# Nanobody variants against a Sphingomonadales DUF4440 domain-containing protein

Target, a DUF4440 domain-containing protein from Sphingomonadales: MDAALAGFTEAMDRCWLEQRFGDLAAYLAEDVVMVAPGGSQRISGLDAAIESYRAFMRRSEIRAFRAFDHIVTERGPAAVIEYGWHMAWADGDGEHEANGREILALARRDAGWRVIWRMQLTA

Starting nanobody (numbered sequentially along the chain): QVQLVESGGGLVQAGDSLRLSCAASGLNFGKYDMGWFRQAPGREREFVASIDGDGDPLYGTDSVKGRFAISRDNAKNTMYLQMNSLKPEDTAVYYCAALRQIGFWPEPKYWGQGTQVTVSS

Co-folded model of the target and the binder:
Amino acid sequence: MDAALAGFTEAMDRCWLEQRFGDLAAYLAEDVVMVAPGGSQRISGLDAAIESYRAFMRRSEIRAFRAFDHIVTERGPAAVIEYGWHMAWADGDGEHEANGREILALARRDAGWRVIWRMQLTA
Amino acid sequence: QVQLVESGGGLVQAGDSLRLSCAASGLNFGKYDMGWFRQAPGREREFVASIDGDGDPLYGTDSVKGRFAISRDNAKNTMYLQMNSLKPEDTAVYYCAALRQIGFWPEPKYWGQGTQVTVSS
């Protein structure tokens, strides 16, 4: 397994959790696709994807976030990372808590691995 | 009874502009994120843009972000989509939606009937 895939999602998650949204460009492809649970909503492109993280964090106060059970599958220039997450947050509608999974498809690009496709599944 | 009514669609040429409006009634407009979705023939409905109660926008693609501008007037219970530099691939029925936060994603709860936008080459 390429050593650059170890800790990849943890480093990417620190970017948005610490509100360093521009740093997400080191983890997301220019042509990234972000898919909502259920598959009916999609956001495409790096700037749109970064803005989706920014929009969520703008309206939300994170109480807790935990990622666990990471599974990395590497196949040549492609990889998939799956992991579970738990998050607690507050917004204008009160306190919330959810569990889910992330599925990230990655491609090796000139500057390193980049997420090209992300899907979120909720429990 | 919630109603969302789109207007401003039509037939235009590539490079033209159009402004869509969505008039809302029967809901507390300022409490909803509002969104535009579109559906071309034979394609799935896709997210175009949304705007929260404070007027902060989110766009579905980088191409749309550079050409479209979403806005709202909470005093008039109306949302707008300014569409510039229209391309044939923007041809679709455009739907207004009122969105509620469910989990991480604001999900459509109420839909309008749609307005046709056709961009000829």

All structures and outcomes below came from computed predictions, and none were measured.

## E107S

In the presence of E107S, predicted binding to the target appeared essentially unaffected. Binder Glu107, in CDR3, only grazed target Gln41, and serine did the same. Neither the charge nor the length of this side chain seemed important, and the starting design remained the parent sequence.

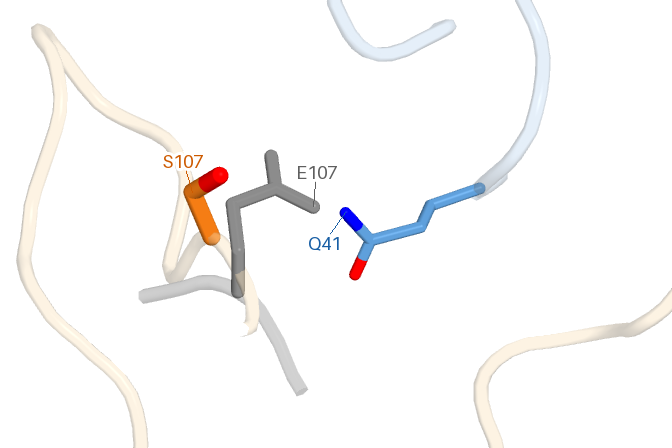
E107S beside target Gln41, with the old side chain in gray, the new one in orange and the target in blue. Throughout, dashed lines are the polar contacts of just the one model drawn; the description keeps to bonds found in a majority of the models.

## L58G

Engineered into the parent sequence, L58G loosened predicted binding. Binder Leu58, in CDR2, had rested against Glu51 and Ser52 on a target helix, whereas the glycine variant could not be placed reliably on the target. Glycine probably left that surface uncovered and may also have made the backbone more flexible. Leucine was retained.

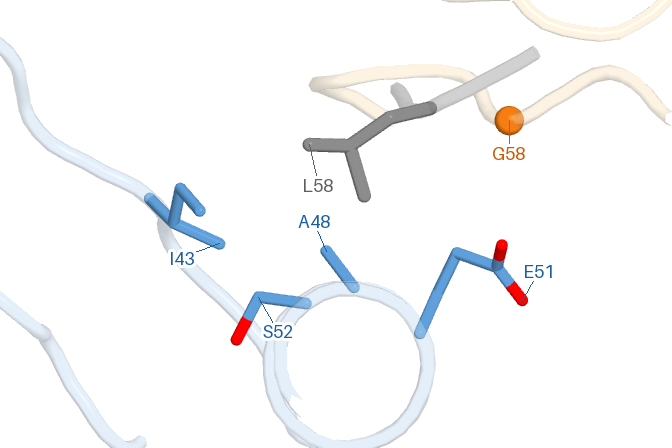
L58G with target Ile43, Ala48, Glu51 and Ser52.

## L58E

With L58E, predicted affinity was lowered relative to the parent sequence. Leucine's contacts with target Glu51 and Ser52 gave way to an uncertain binding arrangement. Glutamate would bring a negative charge close to target Glu51 while offering less nonpolar surface, and either could explain the result. The replacement was dropped.

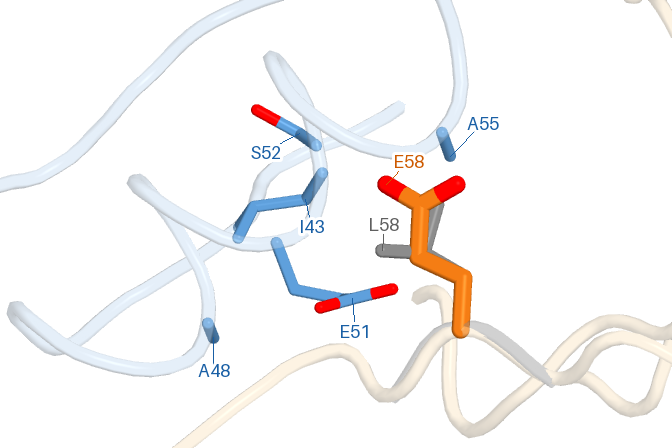
L58E overlaid on the parent's pose, with target Ile43, Ala48, Glu51, Ser52 and Ala55.

## P57W

The P57W variant was predicted to bind more weakly than the parent sequence. Binder Pro57, in CDR2, had made only glancing contact with target Glu51 and Arg58, and with tryptophan no dependable complex emerged. The bulky indole may have been hard to accommodate at the edge of the interface. The parent sequence stayed unchanged.

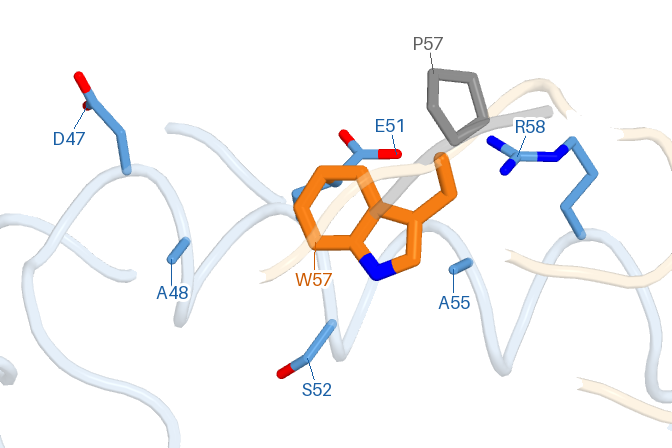
P57W with nearby target residues, including Glu51, Ala55 and Arg58.

## P108L

P108L rendered the binder less potent in predicted binding than the parent sequence. Binder Pro108, in CDR3, had just brushed target Gln41, and the leucine variant had no well-defined position on the target. So faint a contact explained little, although proline's rigid ring may have helped shape the loop. Proline was kept.

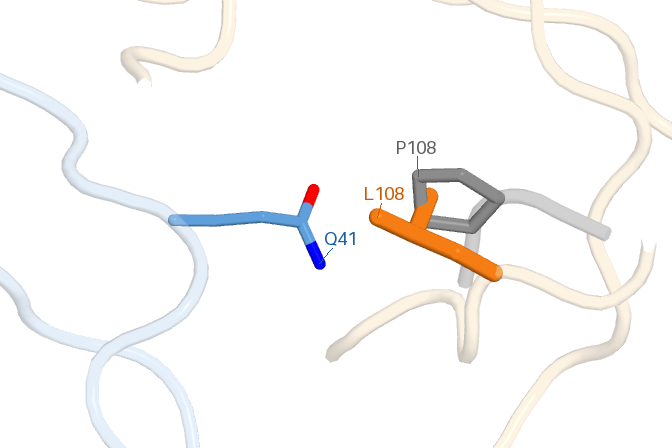
P108L beside target Gln41.

## Q101F

In the presence of Q101F, modelled binding appeared enhanced. Binder Gln101, in CDR3, had formed a hydrogen bond with target Arg59, and phenylalanine lay against that residue instead. An aromatic ring can pair well with both the aliphatic stem and the flat, charged end of arginine, which plausibly accounted for the gain. Although binder Phe37 lost its contact with target Gln41, Q101F was carried forward into the parent sequence.

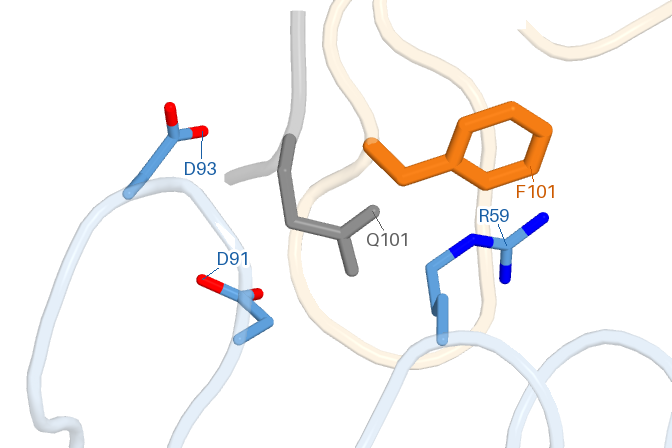
Q101F with target Arg59, Asp91 and Asp93.

## D52S

Introduced into the parent sequence, D52S tightened predicted binding. Binder Asp52, in CDR2, had scarcely reached target Arg58, and serine made no lasting target contact.

Elsewhere, binder Phe37 regained target Gln41, binder Leu58 exchanged target Ser52 for Ala55, and the backbone of binder Gly103 gained a hydrogen bond to target Arg59. Binder Asp56 lost its close fit against target Arg58. The benefit therefore seemed indirect, perhaps because a small, neutral residue let the aspartate-rich loop settle differently. D52S joined Q101F in the parent sequence.

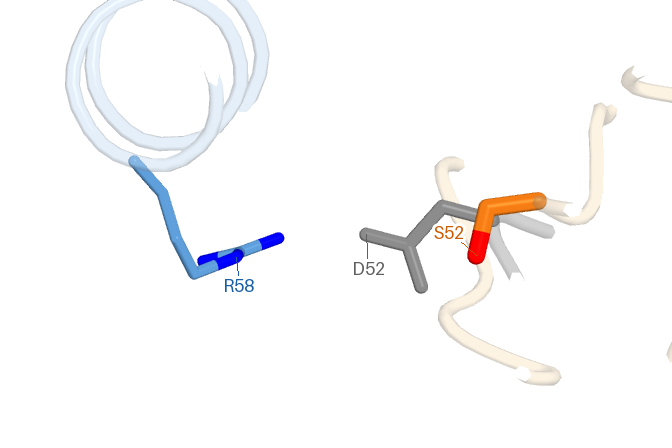
D52S beside target Arg58.

## D56V

For D56V, computed affinity fell far below that of the parent sequence. Binder Asp56, in CDR2, had only skimmed target Arg58, while valine sat closely against it. Other contacts appeared too, including a salt bridge between binder Asp33 and target Arg59. However, binder Gly103 and Phe104 lost their backbone hydrogen bonds to target Arg59, and Phe104 also left target Met34.

A negative charge probably suited this arginine-rich helix better than a nonpolar group, and the new contacts apparently could not offset the disturbance in CDR3. Aspartate was retained.

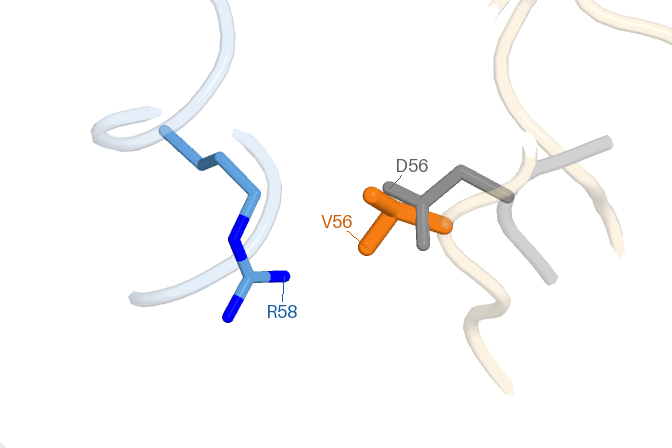
D56V beside target Arg58.

## M34Q

The M34Q variant was predicted to bind about as strongly as the parent sequence. Neither methionine nor glutamine at this CDR1 position engaged the target consistently. Binder Asp56 gained contact with target Arg58, as did binder Leu58 with target Ser52, but without evident benefit. The replacement was not carried forward.

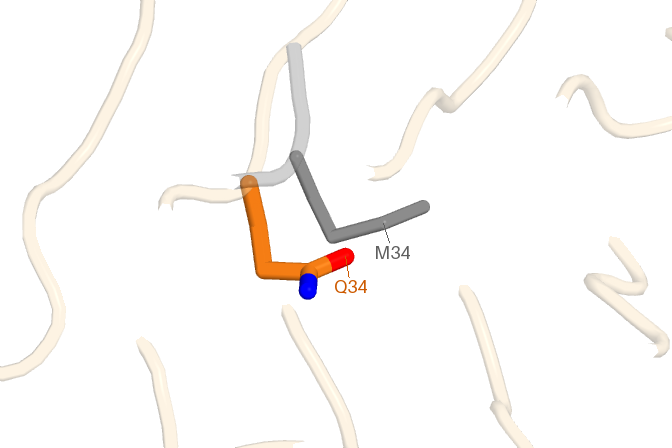
M34Q, with no target residue close enough to be drawn.

## Y59N

Y59N left the binder far less potent in predicted binding than the parent sequence. Binder Tyr59, in CDR2, had only a marginal contact with target Ala48, yet the asparagine variant could not be positioned with confidence. That contact did not explain so large a loss. The aromatic ring may instead have supported the binder strand carrying Leu58 and Gly60. Tyrosine was kept.

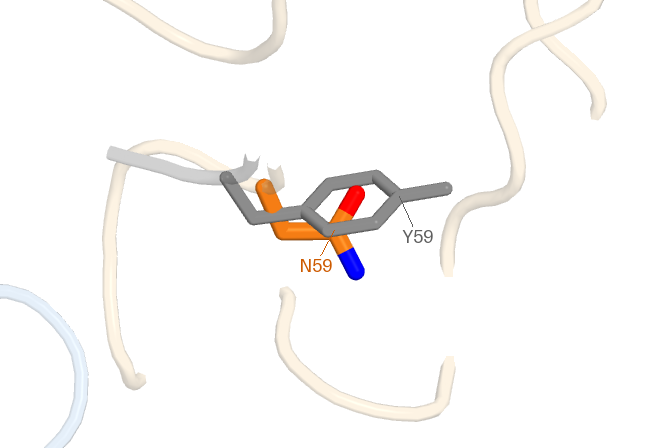
Y59N overlaid on the parent's pose, with no target residue near enough to show.

## G103L

In the presence of G103L, predicted binding appeared diminished. Binder Gly103, in CDR3, had made a backbone hydrogen bond to target Arg59. Leucine preserved it and added nonpolar contacts with target Phe56 and Trp89, but the adjacent binder Phe104 lost both its contact with target Met34 and its own backbone bond to Arg59. The added bulk seemed to compromise a more valuable neighbour, and glycine stayed.

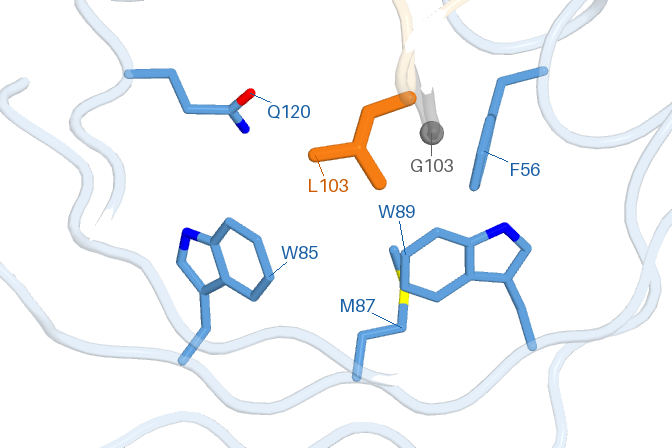
G103L among target Phe56, Trp85, Met87, Trp89 and Gln120.

## W105S

Built into the parent sequence, W105S greatly loosened modelled binding. Binder Trp105, in CDR3, had nestled against target Met34, Val35, Ala36, Pro37, Gln41 and Ile43 and formed a hydrogen bond with target Gln120. With serine, no reliable binding arrangement was found. A small polar side chain presumably could not cover this broad, mostly hydrophobic patch. The variant was set aside.

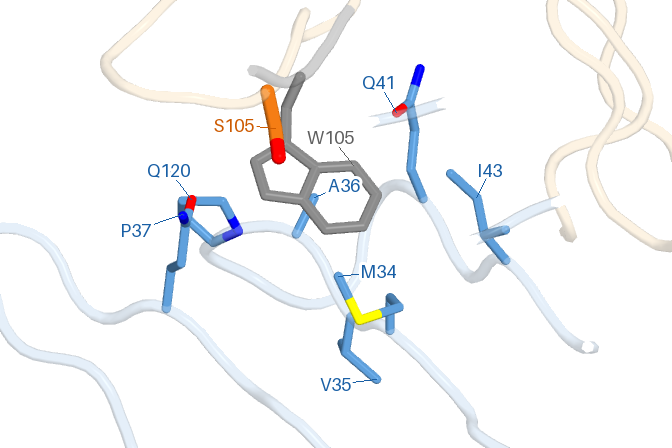
W105S with target Met34, Val35, Ala36, Pro37, Gln41, Ile43 and Gln120.

## W105V

With W105V, predicted affinity was sharply lowered relative to the parent sequence. Valine still reached target Met34, Val35, Ala36, Gln41 and Ile43, but lacked tryptophan's contact with Pro37 and its hydrogen bond to Gln120. Farther away, binder Leu58 left target Ala55, and binder Asp62 lost hydrogen bonds to the backbone of target Ser44 and Leu46.

Gains elsewhere, such as binder Phe47 meeting target Ile43, did not compensate. Hydrophobicity alone seemed insufficient here, suggesting that the indole's size and perhaps its hydrogen bond mattered. Tryptophan was retained.

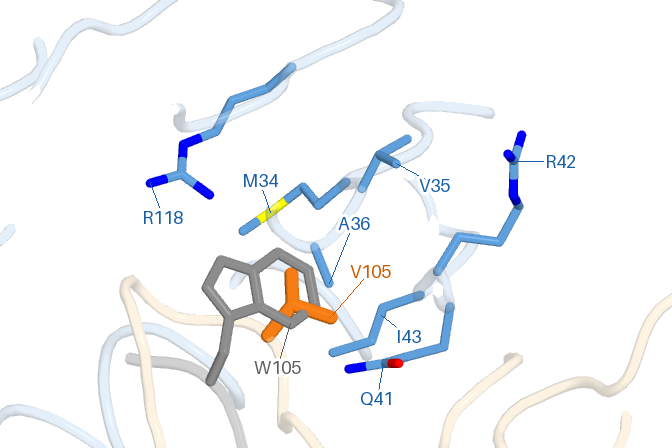
W105V with surrounding target residues, including Met34, Val35, Ala36, Gln41 and Ile43.

## P57K

The P57K variant was computed to bind more strongly than the parent sequence. By this stage binder Pro57 had no persistent target contact, and lysine made none either, so the contacts did not explain the gain. A flexible, water-compatible side chain may have suited this CDR2 position better than the tryptophan tried earlier. P57K was carried forward with D52S + Q101F.

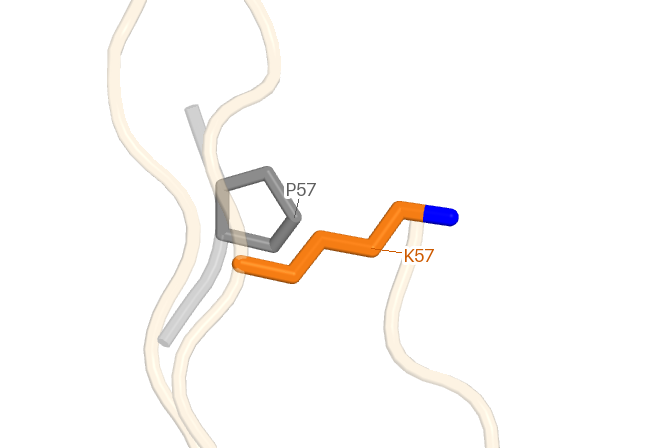
P57K, with no target residue close enough to appear.

## L58N

L58N made the binder much less potent in modelled binding than the parent sequence. Binder Leu58 had lain against target Glu51 and Ala55, and with asparagine the complex became uncertain. Asparagine is close to leucine in size but polar. Together with the glycine and glutamate variants, this suggested a need for nonpolar bulk against the target helix. Leucine again remained.

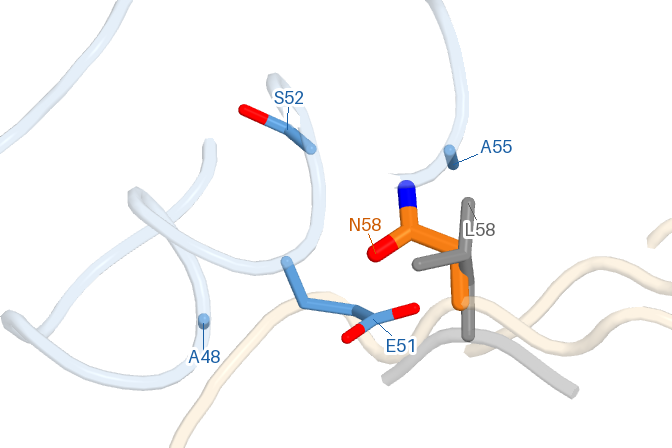
L58N with target Ala48, Glu51, Ser52 and Ala55.

## L99G

In the presence of L99G, computed binding appeared greatly diminished. Neither residue at this CDR3 position contacted the target steadily, but the binder shifted on the target. Binder Leu58 lost target Ala55, while binder Asp62 lost its backbone bond to target Ser44 and its contact with Gly45. In exchange, binder Asp33 formed a salt bridge with target Arg59, and binder Phe47 met target Gln41 and Ile43. Leu99 may have braced CDR3 from within the nanobody, and it was kept.

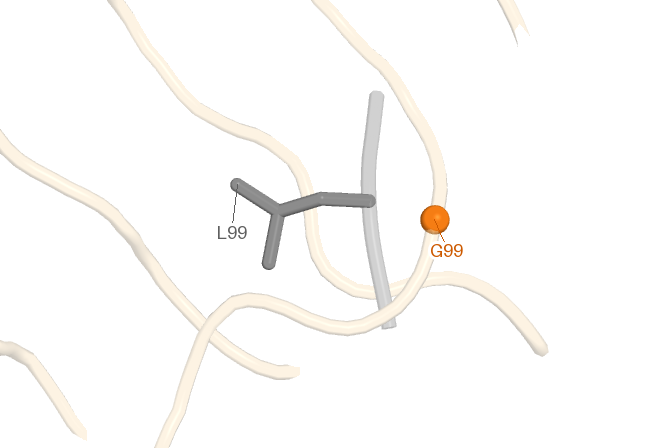
L99G, with no target residue near enough to be drawn.

## I102F

Engineered into the parent sequence, I102F tightened predicted binding. Binder Ile102, in CDR3, had no stable partner on the target, whereas phenylalanine reached target Trp89 and His96. The longer, flat side chain probably matched these aromatic rings better than branched isoleucine could. Binder Asp54 also gained a salt bridge with target Arg58, and the replacement was carried forward.

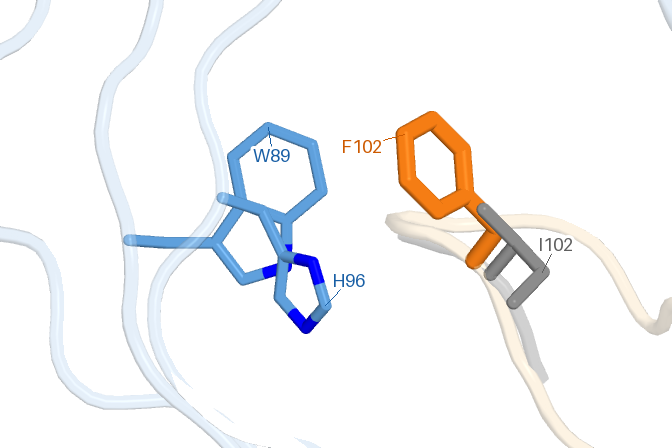
I102F with target Trp89 and His96.

## D52S + P57K + Q101F + I102F

The best design overall combined these replacements. It was predicted to bind far better than the starting nanobody, with a confidently modelled interface.

Final sequence: QVQLVESGGGLVQAGDSLRLSCAASGLNFGKYDMGWFRQAPGREREFVASISGDGDKLYGTDSVKGRFAISRDNAKNTMYLQMNSLKPEDTAVYYCAALRFFGFWPEPKYWGQGTQVTVSS

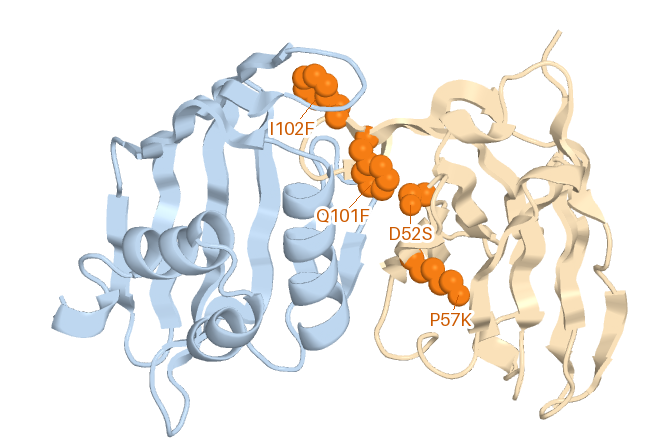
The final complex, with the target in pale blue, the binder in pale orange and the side chains of D52S + P57K + Q101F + I102F as orange spheres.

## What the predictions favored

The predictions favored an aromatic CDR3. Binder Trp105 covered the target patch around Met34, Val35 and Ile43, while binder Phe104 met target Met34, Tyr53 and Phe56. Phenylalanine was also preferred at binder position 101, against target Arg59, and at 102, against target Trp89 and His96. Glycine at 103 appeared to leave these rings room.

Outside CDR3, the favored binder had nonpolar Leu58 against target Glu51 and Ala55. Its acidic Asp54 and Asp56 formed salt bridges with target Arg58 and Arg54, respectively. Binder framework residues Gly60 and Asp62, which were never varied, bonded to the backbone of target Ser44. Serine at binder position 52 and lysine at 57 helped without steady contact.

The predictions argued against shrinking binder Trp105, making Leu58 small or polar, exchanging Asp56 for valine, or placing tryptophan at 57 or leucine at 103. They also favored keeping binder Tyr59, Leu99 and Pro108, which had little contact with the target but may have held the binding surface in shape.